The target was the catalytic subunit of a bacterial molybdopterin synthase: MIELTEKPIEVEKVLQSVFTKKAGGVVHFVGTVREEDGIEGLDYECHTPMAEKVIRNIIQLASKKWPLQKVSVAHRYGWIPLGEAAVIVAVSSAHRKEAFEACSYLIDRIKEEVPIWKSNRERVSAKSDLFRLAGRSER

The starting binder was a nanobody: EVKLVESGGGLVQPGGSLRLSCAASGSIFNIPMMGWYRQTPGKQRDLVADIRSSDMFFYGDSVKGRFTISRDNTKNTVYLQMNSLKPEDTAVYYCYGFKYMEIPYWGQGTQVTVSS

Predicted complex (target, then binder):
Amino acid sequence: MIELTEKPIEVEKVLQSVFTKKAGGVVHFVGTVREEDGIEGLDYECHTPMAEKVIRNIIQLASKKWPLQKVSVAHRYGWIPLGEAAVIVAVSSAHRKEAFEACSYLIDRIKEEVPIWKSNRERVSAKSDLFRLAGRSER
Amino acid sequence: EVKLVESGGGLVQPGGSLRLSCAASGSIFNIPMMGWYRQTPGKQRDLVADIRSSDMFFYGDSVKGRFTISRDNTKNTVYLQMNSLKPEDTAVYYCYGFKYMEIPYWGQGTQVTVSS
């Protein structure tokens, strides 16, 4: 399962999506938005068509390297409040070793290839002009 | 601090070619995703091309088949080969780079002018 959404990730549904009768190992990673500089959340942009293709390719590569049962990736973009999940990667396999290795591989590849970045919109509290120079080059 | 430095812009006749370079300076830094966008006066900016350290790439529709992006991962450098240039390719070309879920880095821009 691959989900790219601006809505809160239904974490329990993602976890349940990878349970099978043949899988004795289930591993997941949850990435959350952390507090910094007194902000209430962070705004993220996503190139959604490319992000989906990239994630699908990464899952296919992992499935060639390990005998996996199921893999699910859900990624949120847009406004994400502090402490809420931005990404979940869930993996099942017959035994725990493969699930741990594949989950680690998947998040490492997501960090290298998935086109999701911090927005320079001014919803982030008192930082008014920072994005106009550093990240605003979209002019 | 990471700085992106563009080079290779200039004046060229329609149908001509240019090659742009963008290098990270100040420190050796792994930037997984790098690319180019362009800004034409009075128009919205346009994604030209980008490329990942895995060599996965993307092109904007207006440049497919004419432009080629490449990168040298050992130097955090990307190149944009621009062929069959048209007057509508006239713009300031900005290099960008980012890590997943971080604020992008931007260059200062290099002018490309396609004119008789």

Residues are numbered sequentially along each chain, not by an antibody scheme. All structures and changes in binding described here were predicted by computation, not measured.

The nanobody's CDR3 lay along a target strand, with Met101 and Glu102 making backbone hydrogen bonds to the target's Ile116 and Lys118. Beside them, the binder's Tyr100 hydrogen-bonded to the target's His75, while Phe98 and Pro104 rested on its Trp117. CDR2 covered the target helix carrying Met50, Val54 and Asn57, and both CDR1 and CDR2 reached the target's Glu113. Below, mutated residues are the binder's and their contact partners are the target's.

## Variant 1

P32A/R52V/S53R altered CDR1 and CDR2. Pro32 had touched Glu112, Arg52 had lain against Met50 and bonded to the Glu113 backbone, and Ser53 had no lasting contact.

The combination was predicted to boost binding and became the current lead. In a shifted pose, Ala32 met Glu113, and Val52 sat against Met50, Val54 and Glu113. Arg53 formed a salt bridge with Glu113 and a hydrogen bond with Asn57, despite the like charge of nearby Arg109. The binder's Asp50 also bonded to the target's His47. Valine plausibly suited the nonpolar helix face, though no mutation was tested alone.

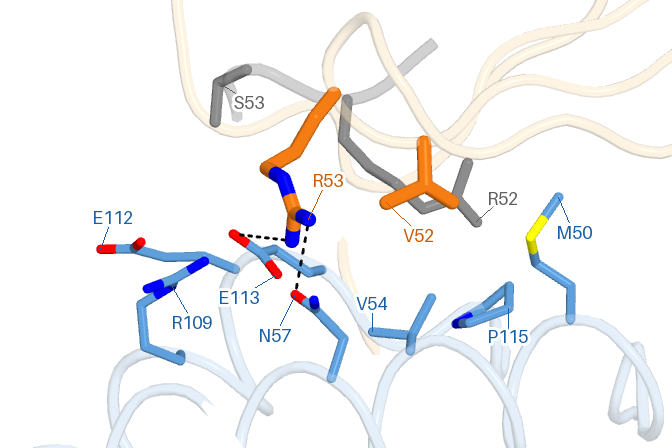
R52V and S53R near the target's Met50, Val54, Asn57 and Glu113, with old side chains gray, new ones orange and target residues blue. These views use one predicted model apiece and draw its polar contacts as dashes; the discussion ignores those that don't recur across predictions.

## Variant 2

Next came V52L/F57Q/Y100W/M101W. Val52 had contacted Met50, Val54 and Glu113, while Phe57 only grazed Met50 and Lys53. In CDR3, Tyr100 had sat among His75, Ile110, Lys111 and Val114, and Met101 against Tyr44, His75 and Ile116.

Predicted binding was sharply diminished, and the lead stood. The variant could not be placed reliably on the target. Two adjacent tryptophans may have crowded the strand, but no contacts were available to confirm this.

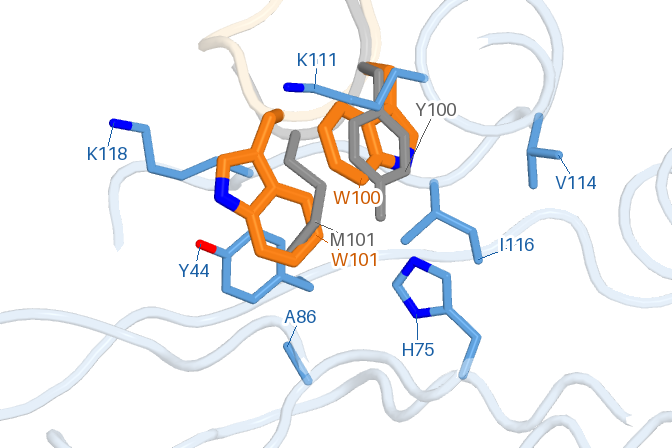
Y100W and M101W with the target's Tyr44, His75, Lys111 and Ile116.

## Variant 3

F29A/M56I changed Phe29, which had no persistent partner, and Met56, which lay across Lys53, Val54 and Asn57.

Binding was predicted to stay about level, so neither mutation was kept. Ala29 remained out of contact, and Ile56 added Met50 to methionine's partners. Either hydrophobic side chain seemed adequate on this helix.

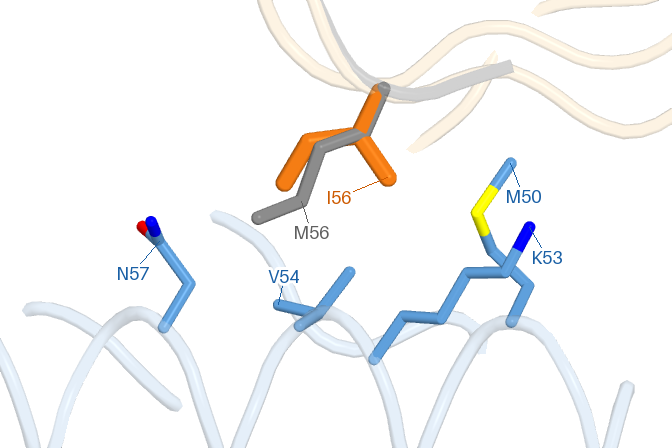
M56I beside the target's Met50, Lys53, Val54 and Asn57.

## Variant 4

F98W/M101Y replaced Phe98, which rested on Pro115 and Trp117, and Met101, which paired with the Ile116 backbone and touched Tyr44 and His75.

The pair was predicted to diminish binding greatly and was dropped. Trp98 reached Val114 as well, but Tyr101 retained only Tyr44 and lost the backbone hydrogen bond. The added bulk may have pushed CDR3 off the target strand.

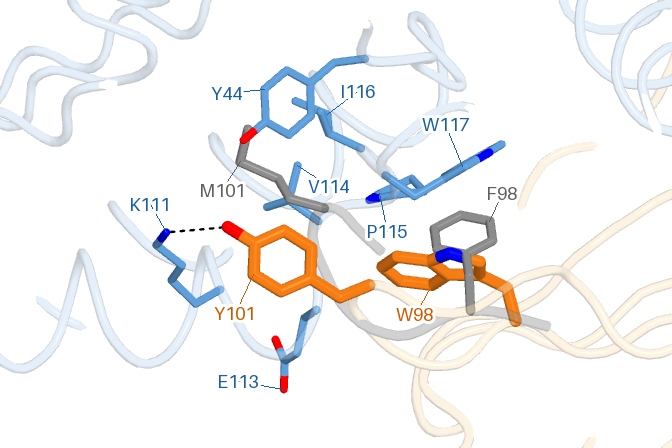
M101Y and F98W near the target's Tyr44, Pro115, Ile116 and Trp117.

## Variant 5

R53H/F98V/M101Y/I103Y revisited both positions and added two others. Arg53 had engaged Glu113 and Asn57, and Ile103 had leaned on Lys118.

No appreciable change in binding was predicted, and the lead was retained. His53 hydrogen-bonded to Glu113, Val98 kept Pro115 and Trp117, and Tyr103 extended to Ser119 and Asn120. This time Tyr101 preserved methionine's contacts, including the backbone bond. Tyrosine could therefore fit there, which pointed to Trp98, alone or paired with it, as the trouble in variant 4.

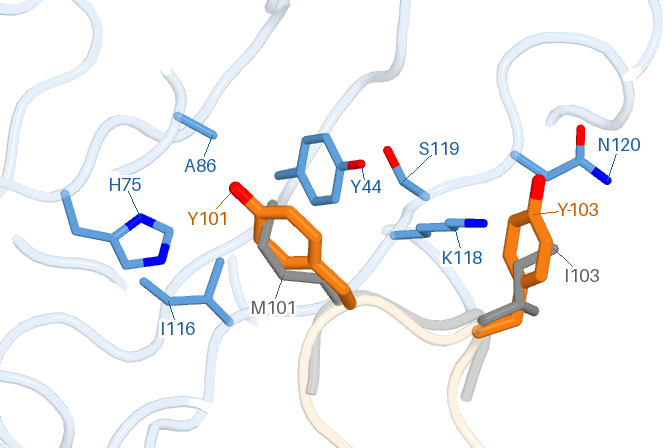
M101Y and I103Y with the target's Tyr44, Ile116, Lys118 and Asn120.

## Variant 6

In D50N/R53H/F57I/Y100F, the outgoing Asp50 had bonded to His47, Arg53 to Glu113 and Asn57, and Tyr100 to His75. Phe57 had just brushed the helix.

These mutations were predicted to diminish binding severely and were discarded. No dependable binding mode emerged. Since His53 had been tolerated before, likelier causes included removing the tyrosine hydroxyl or the aspartate charge, each at a position facing a target histidine.

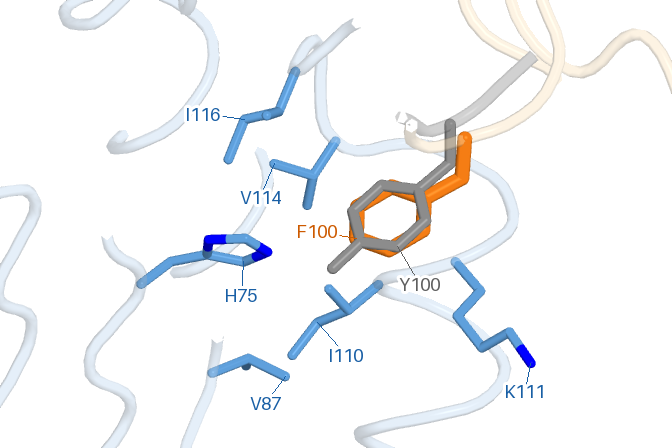
Y100F among the target's His75, Ile110, Lys111 and Val114.

## Variant 7

M56I/M101L exchanged two methionines, one on the helix at Lys53, Val54 and Asn57, the other against Tyr44, His75 and Ile116.

Predicted binding hardly moved, leaving the lead in place. Ile56 again picked up Met50. Leu101 gave up His75 but held Tyr44 and the Ile116 backbone bond, suggesting that strand pairing mattered more than side-chain reach.

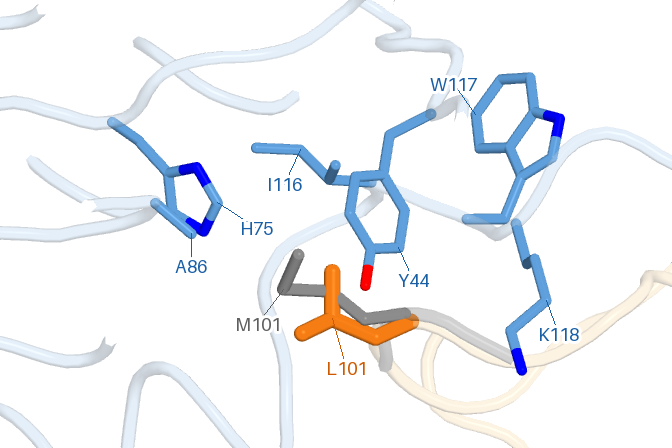
M101L next to the target's Tyr44, His75 and Ile116.

## Variant 8

F58Y/Y96K replaced Phe58, which touched His47 and Ala134, and Tyr96, which touched Phe131.

A boost in binding was predicted, making this the current lead. The pose shifted, with Tyr58 lying against His47 and Pro49 and Lys96 only skimming Trp117. The binder's framework Leu47 also regained the target's His47. Better seating around that histidine may explain the gain, though the new hydroxyl showed no hydrogen bond.

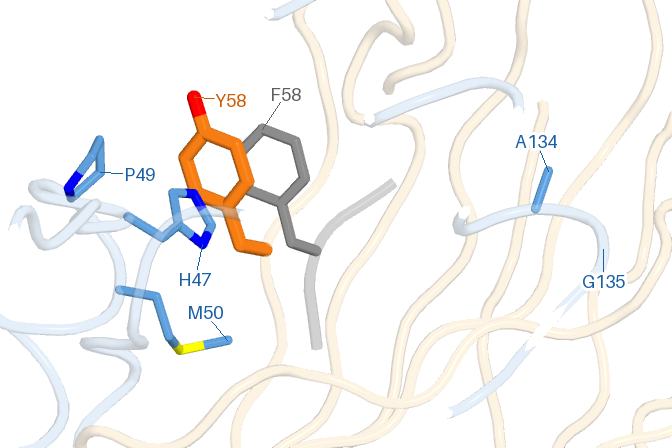
F58Y near the target's His47, Pro49 and Ala134.

## Variant 9

V52A/F57L/Y58F/Y100R involved Val52 on Met50, Val54 and Glu113, Phe57 with its backbone now bonded to Lys53, Tyr58 on His47 and Pro49, and Tyr100 bonded to His75.

The prediction was for greatly diminished binding, so the lead held. The complex had no trustworthy arrangement. Arginine beside the target's Lys111 may have been unfavorable, and alanine would cover less of the helix, but the causes could not be separated.

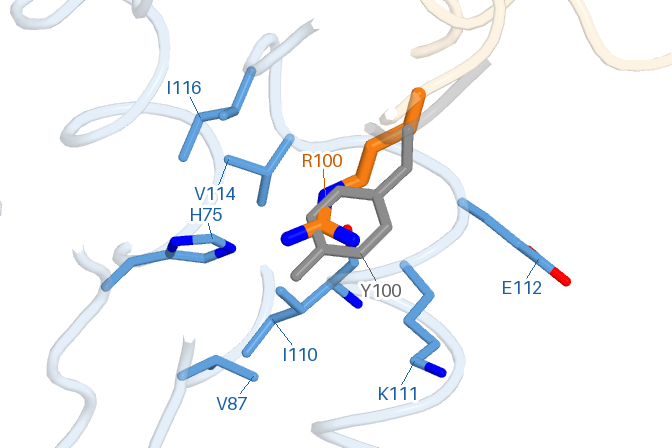
Y100R with the target's His75, Ile110 and Lys111.

## Variant 10

M56I/K96Y/F98S changed Met56 on the Val54 helix, along with Lys96 and Phe98, which both met Trp117, the lysine only faintly.

Binding was predicted to be essentially unaltered, and nothing was carried forward. Ile56 added Met50, Tyr96 found no stable partner, and Ser98 still touched Trp117. Position 98 apparently needed no ring. The tolerated reversal at 96 also hinted that Tyr58 had contributed more to variant 8.

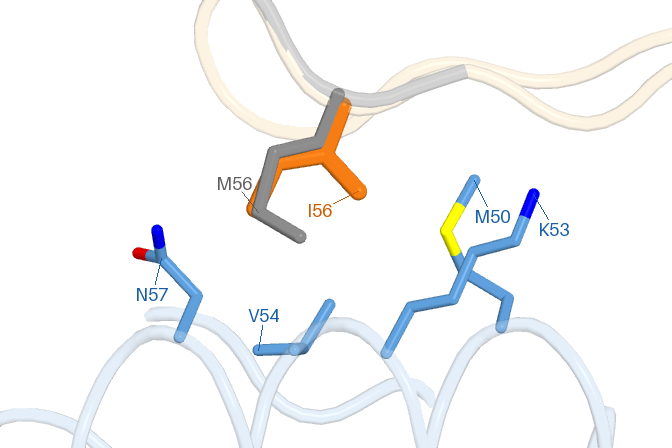
M56I against the target's Met50, Lys53, Val54 and Asn57.

## Variant 11

R53K/M56I/K96Y/I103P repeated the mutations at Met56 and Lys96. It also replaced Arg53, the partner of Glu113 and Asn57, and Ile103, which lay on Lys118.

The set was predicted neither to boost nor to diminish binding, and the lead remained. The pose moved, and Lys53 touched Glu113 without a salt bridge, while the binder's Ser54 gained a backbone hydrogen bond with that glutamate. Pro103 kept Lys118, and Ile56 and Tyr96 behaved as before. The salt bridge seemed replaceable.

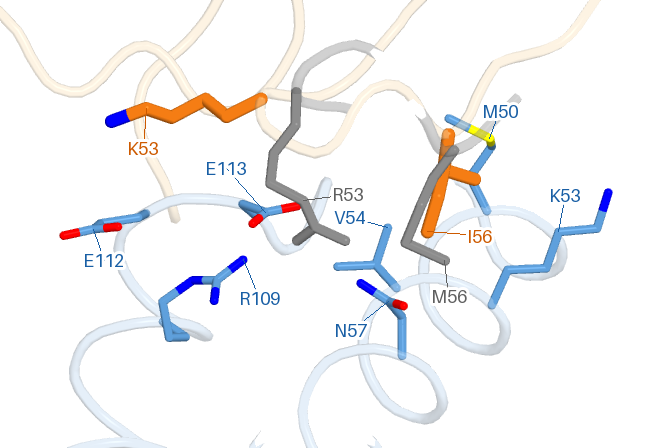
M56I and R53K near the target's Met50, Val54, Asn57 and Glu113.

## Variant 12

D50E/F98Y/Y100Q altered Asp50 at His47, Phe98 at Trp117, and Tyr100 at His75, Ile110 and Lys111.

This variant was predicted to diminish binding and was set aside. Glu50 and Tyr98 kept their partners, but Gln100 touched only Lys111, and the binder's Met101 lost its backbone bond to Ile116. Glutamine probably could not replace the ring and hydroxyl that helped position CDR3.

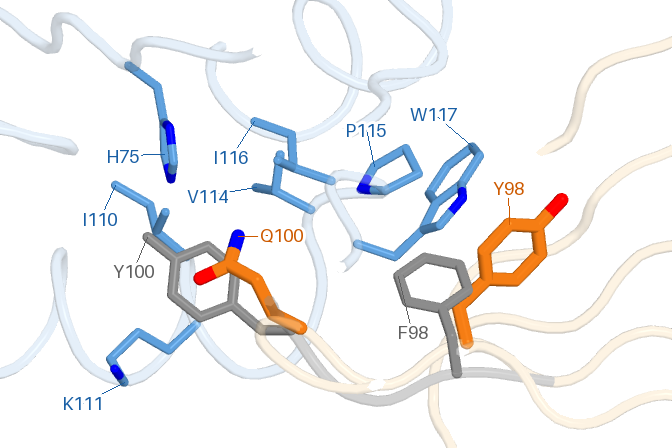
Y100Q and F98Y with the target's His75, Ile110, Lys111 and Trp117.

## Variant 13

Y58W/F98W/Y100D/P104L replaced Tyr58 on His47 and Pro49, Tyr100 on His75, Ile110 and Lys111, and both Phe98 and Pro104 on Trp117.

Modelled binding was diminished by a wide margin, and the lead stayed. In an altered pose, Trp58 traded Pro49 for Met50, Trp98 added Pro115, and Leu104 kept Trp117. Asp100 scarcely reached Lys111, and the binder's Met101 lost both Tyr44 and the Ile116 backbone bond. Removing Tyr100 and enlarging residue 98 may both have unseated the loop.

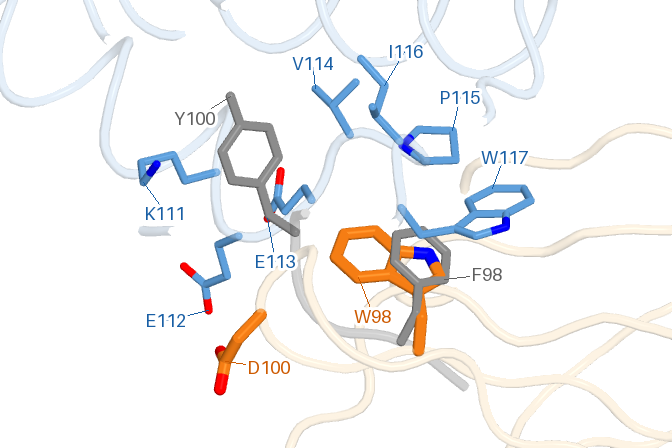
Y100D and F98W near the target's Lys111, Pro115 and Trp117.

## Variant 14

M33F/F57T/F98G/M101L spanned all three CDRs. Met33 had touched Pro115, the Phe57 backbone had bonded to Lys53, Phe98 had rested on Trp117, and Met101 had met Tyr44, His75 and Ile116.

Together they were predicted to boost binding substantially, giving a new lead. Phe33 spread over Val114, Pro115 and Trp117, while Gly98 made no sustained contact. Thr57 and Leu101 preserved their backbone bonds. The binder's Ser54 hydrogen-bonded to Glu113, whereas its Arg53 lost the salt bridge and the Asn57 bond but escaped Arg109. Glycine may have cleared room for Phe33 on this nonpolar patch, although neither mutation was isolated.

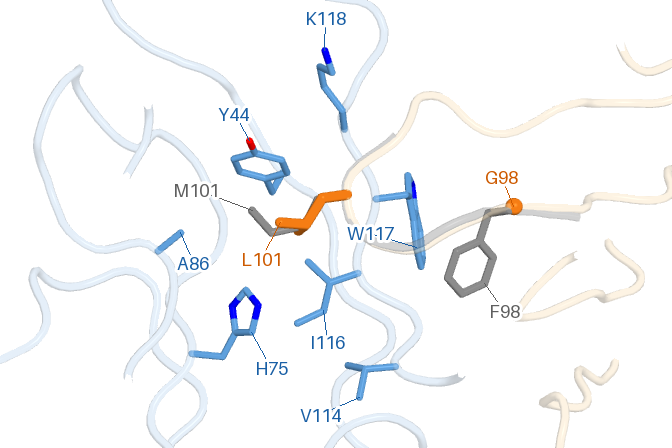
M101L and F98G with the target's Tyr44, Val114, Ile116 and Trp117.

## Variant 15

Y58Q/K96R/L101F/I103N changed Tyr58 on His47 and Pro49, Lys96 on Trp117, Leu101 on Tyr44 and Ile116, and Ile103 on Lys118.

Binding was predicted to diminish steeply, so none was kept. Arg96 and Asn103 retained their partners, and Phe101 added His75 and Ala86 with its backbone bond intact. Gln58, however, touched only Met50. Losing the aromatic contact with His47 was the clearest, though unproven, explanation.

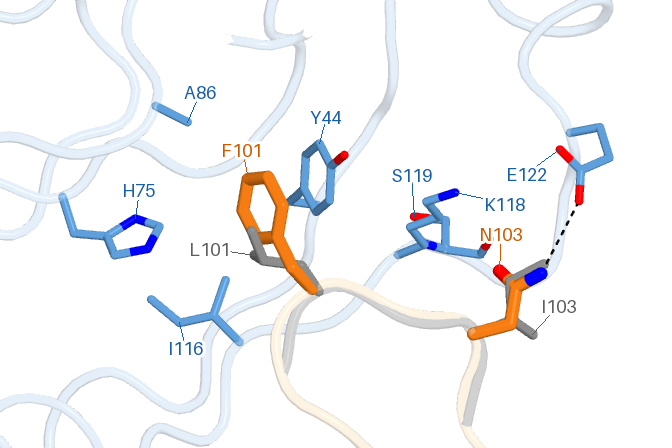
L101F and I103N near the target's Tyr44, His75, Ile116 and Lys118.

## What the target wants

The best design was variant 14, carrying P32A/M33F/R52V/S53R/F57T/F58Y/Y96K/F98G/M101L: EVKLVESGGGLVQPGGSLRLSCAASGSIFNIAFMGWYRQTPGKQRDLVADIVRSDMTYYGDSVKGRFTISRDNTKNTVYLQMNSLKPEDTAVYYCKGGKYLEIPYWGQGTQVTVSS

Its interface was modelled with confidence, and it was predicted to bind far better than the start.

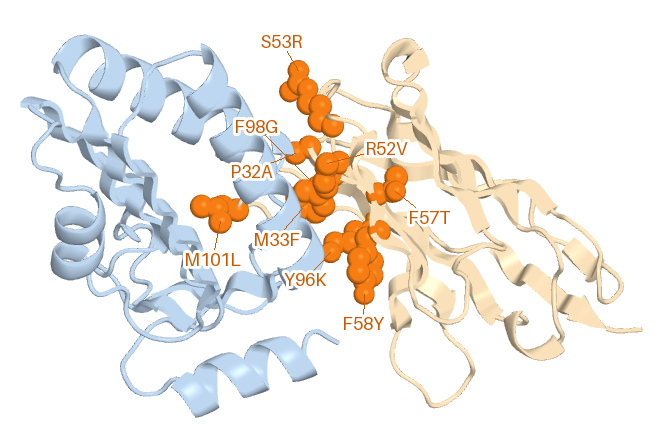
The final complex, with the target pale blue, the binder pale orange and side chains that differ from the start as orange spheres.

The predictions favored a CDR3 whose residues 101 and 102 paired with the backbone of the target's Ile116 and Lys118, with Tyr100 bonded to its His75. Leucine or methionine suited binder position 101, as did tyrosine in one setting. Phe33 with Gly98 was the preferred combination at the target's Val114, Pro115 and Trp117.

In CDR2, the predictions favored Val52 and methionine or isoleucine at 56 against the target helix, with Asp50 and aromatic Tyr58 at the target's His47. Ser54 supplied a hydrogen bond to the target's Glu113, where a salt bridge appeared optional. Binder positions 53, 96 and 103 accepted some variety.

The predictions argued against replacing Tyr100, placing tryptophan at 98, removing the ring at 58 or disturbing the strand pairing, though each of these was seen only alongside other changes.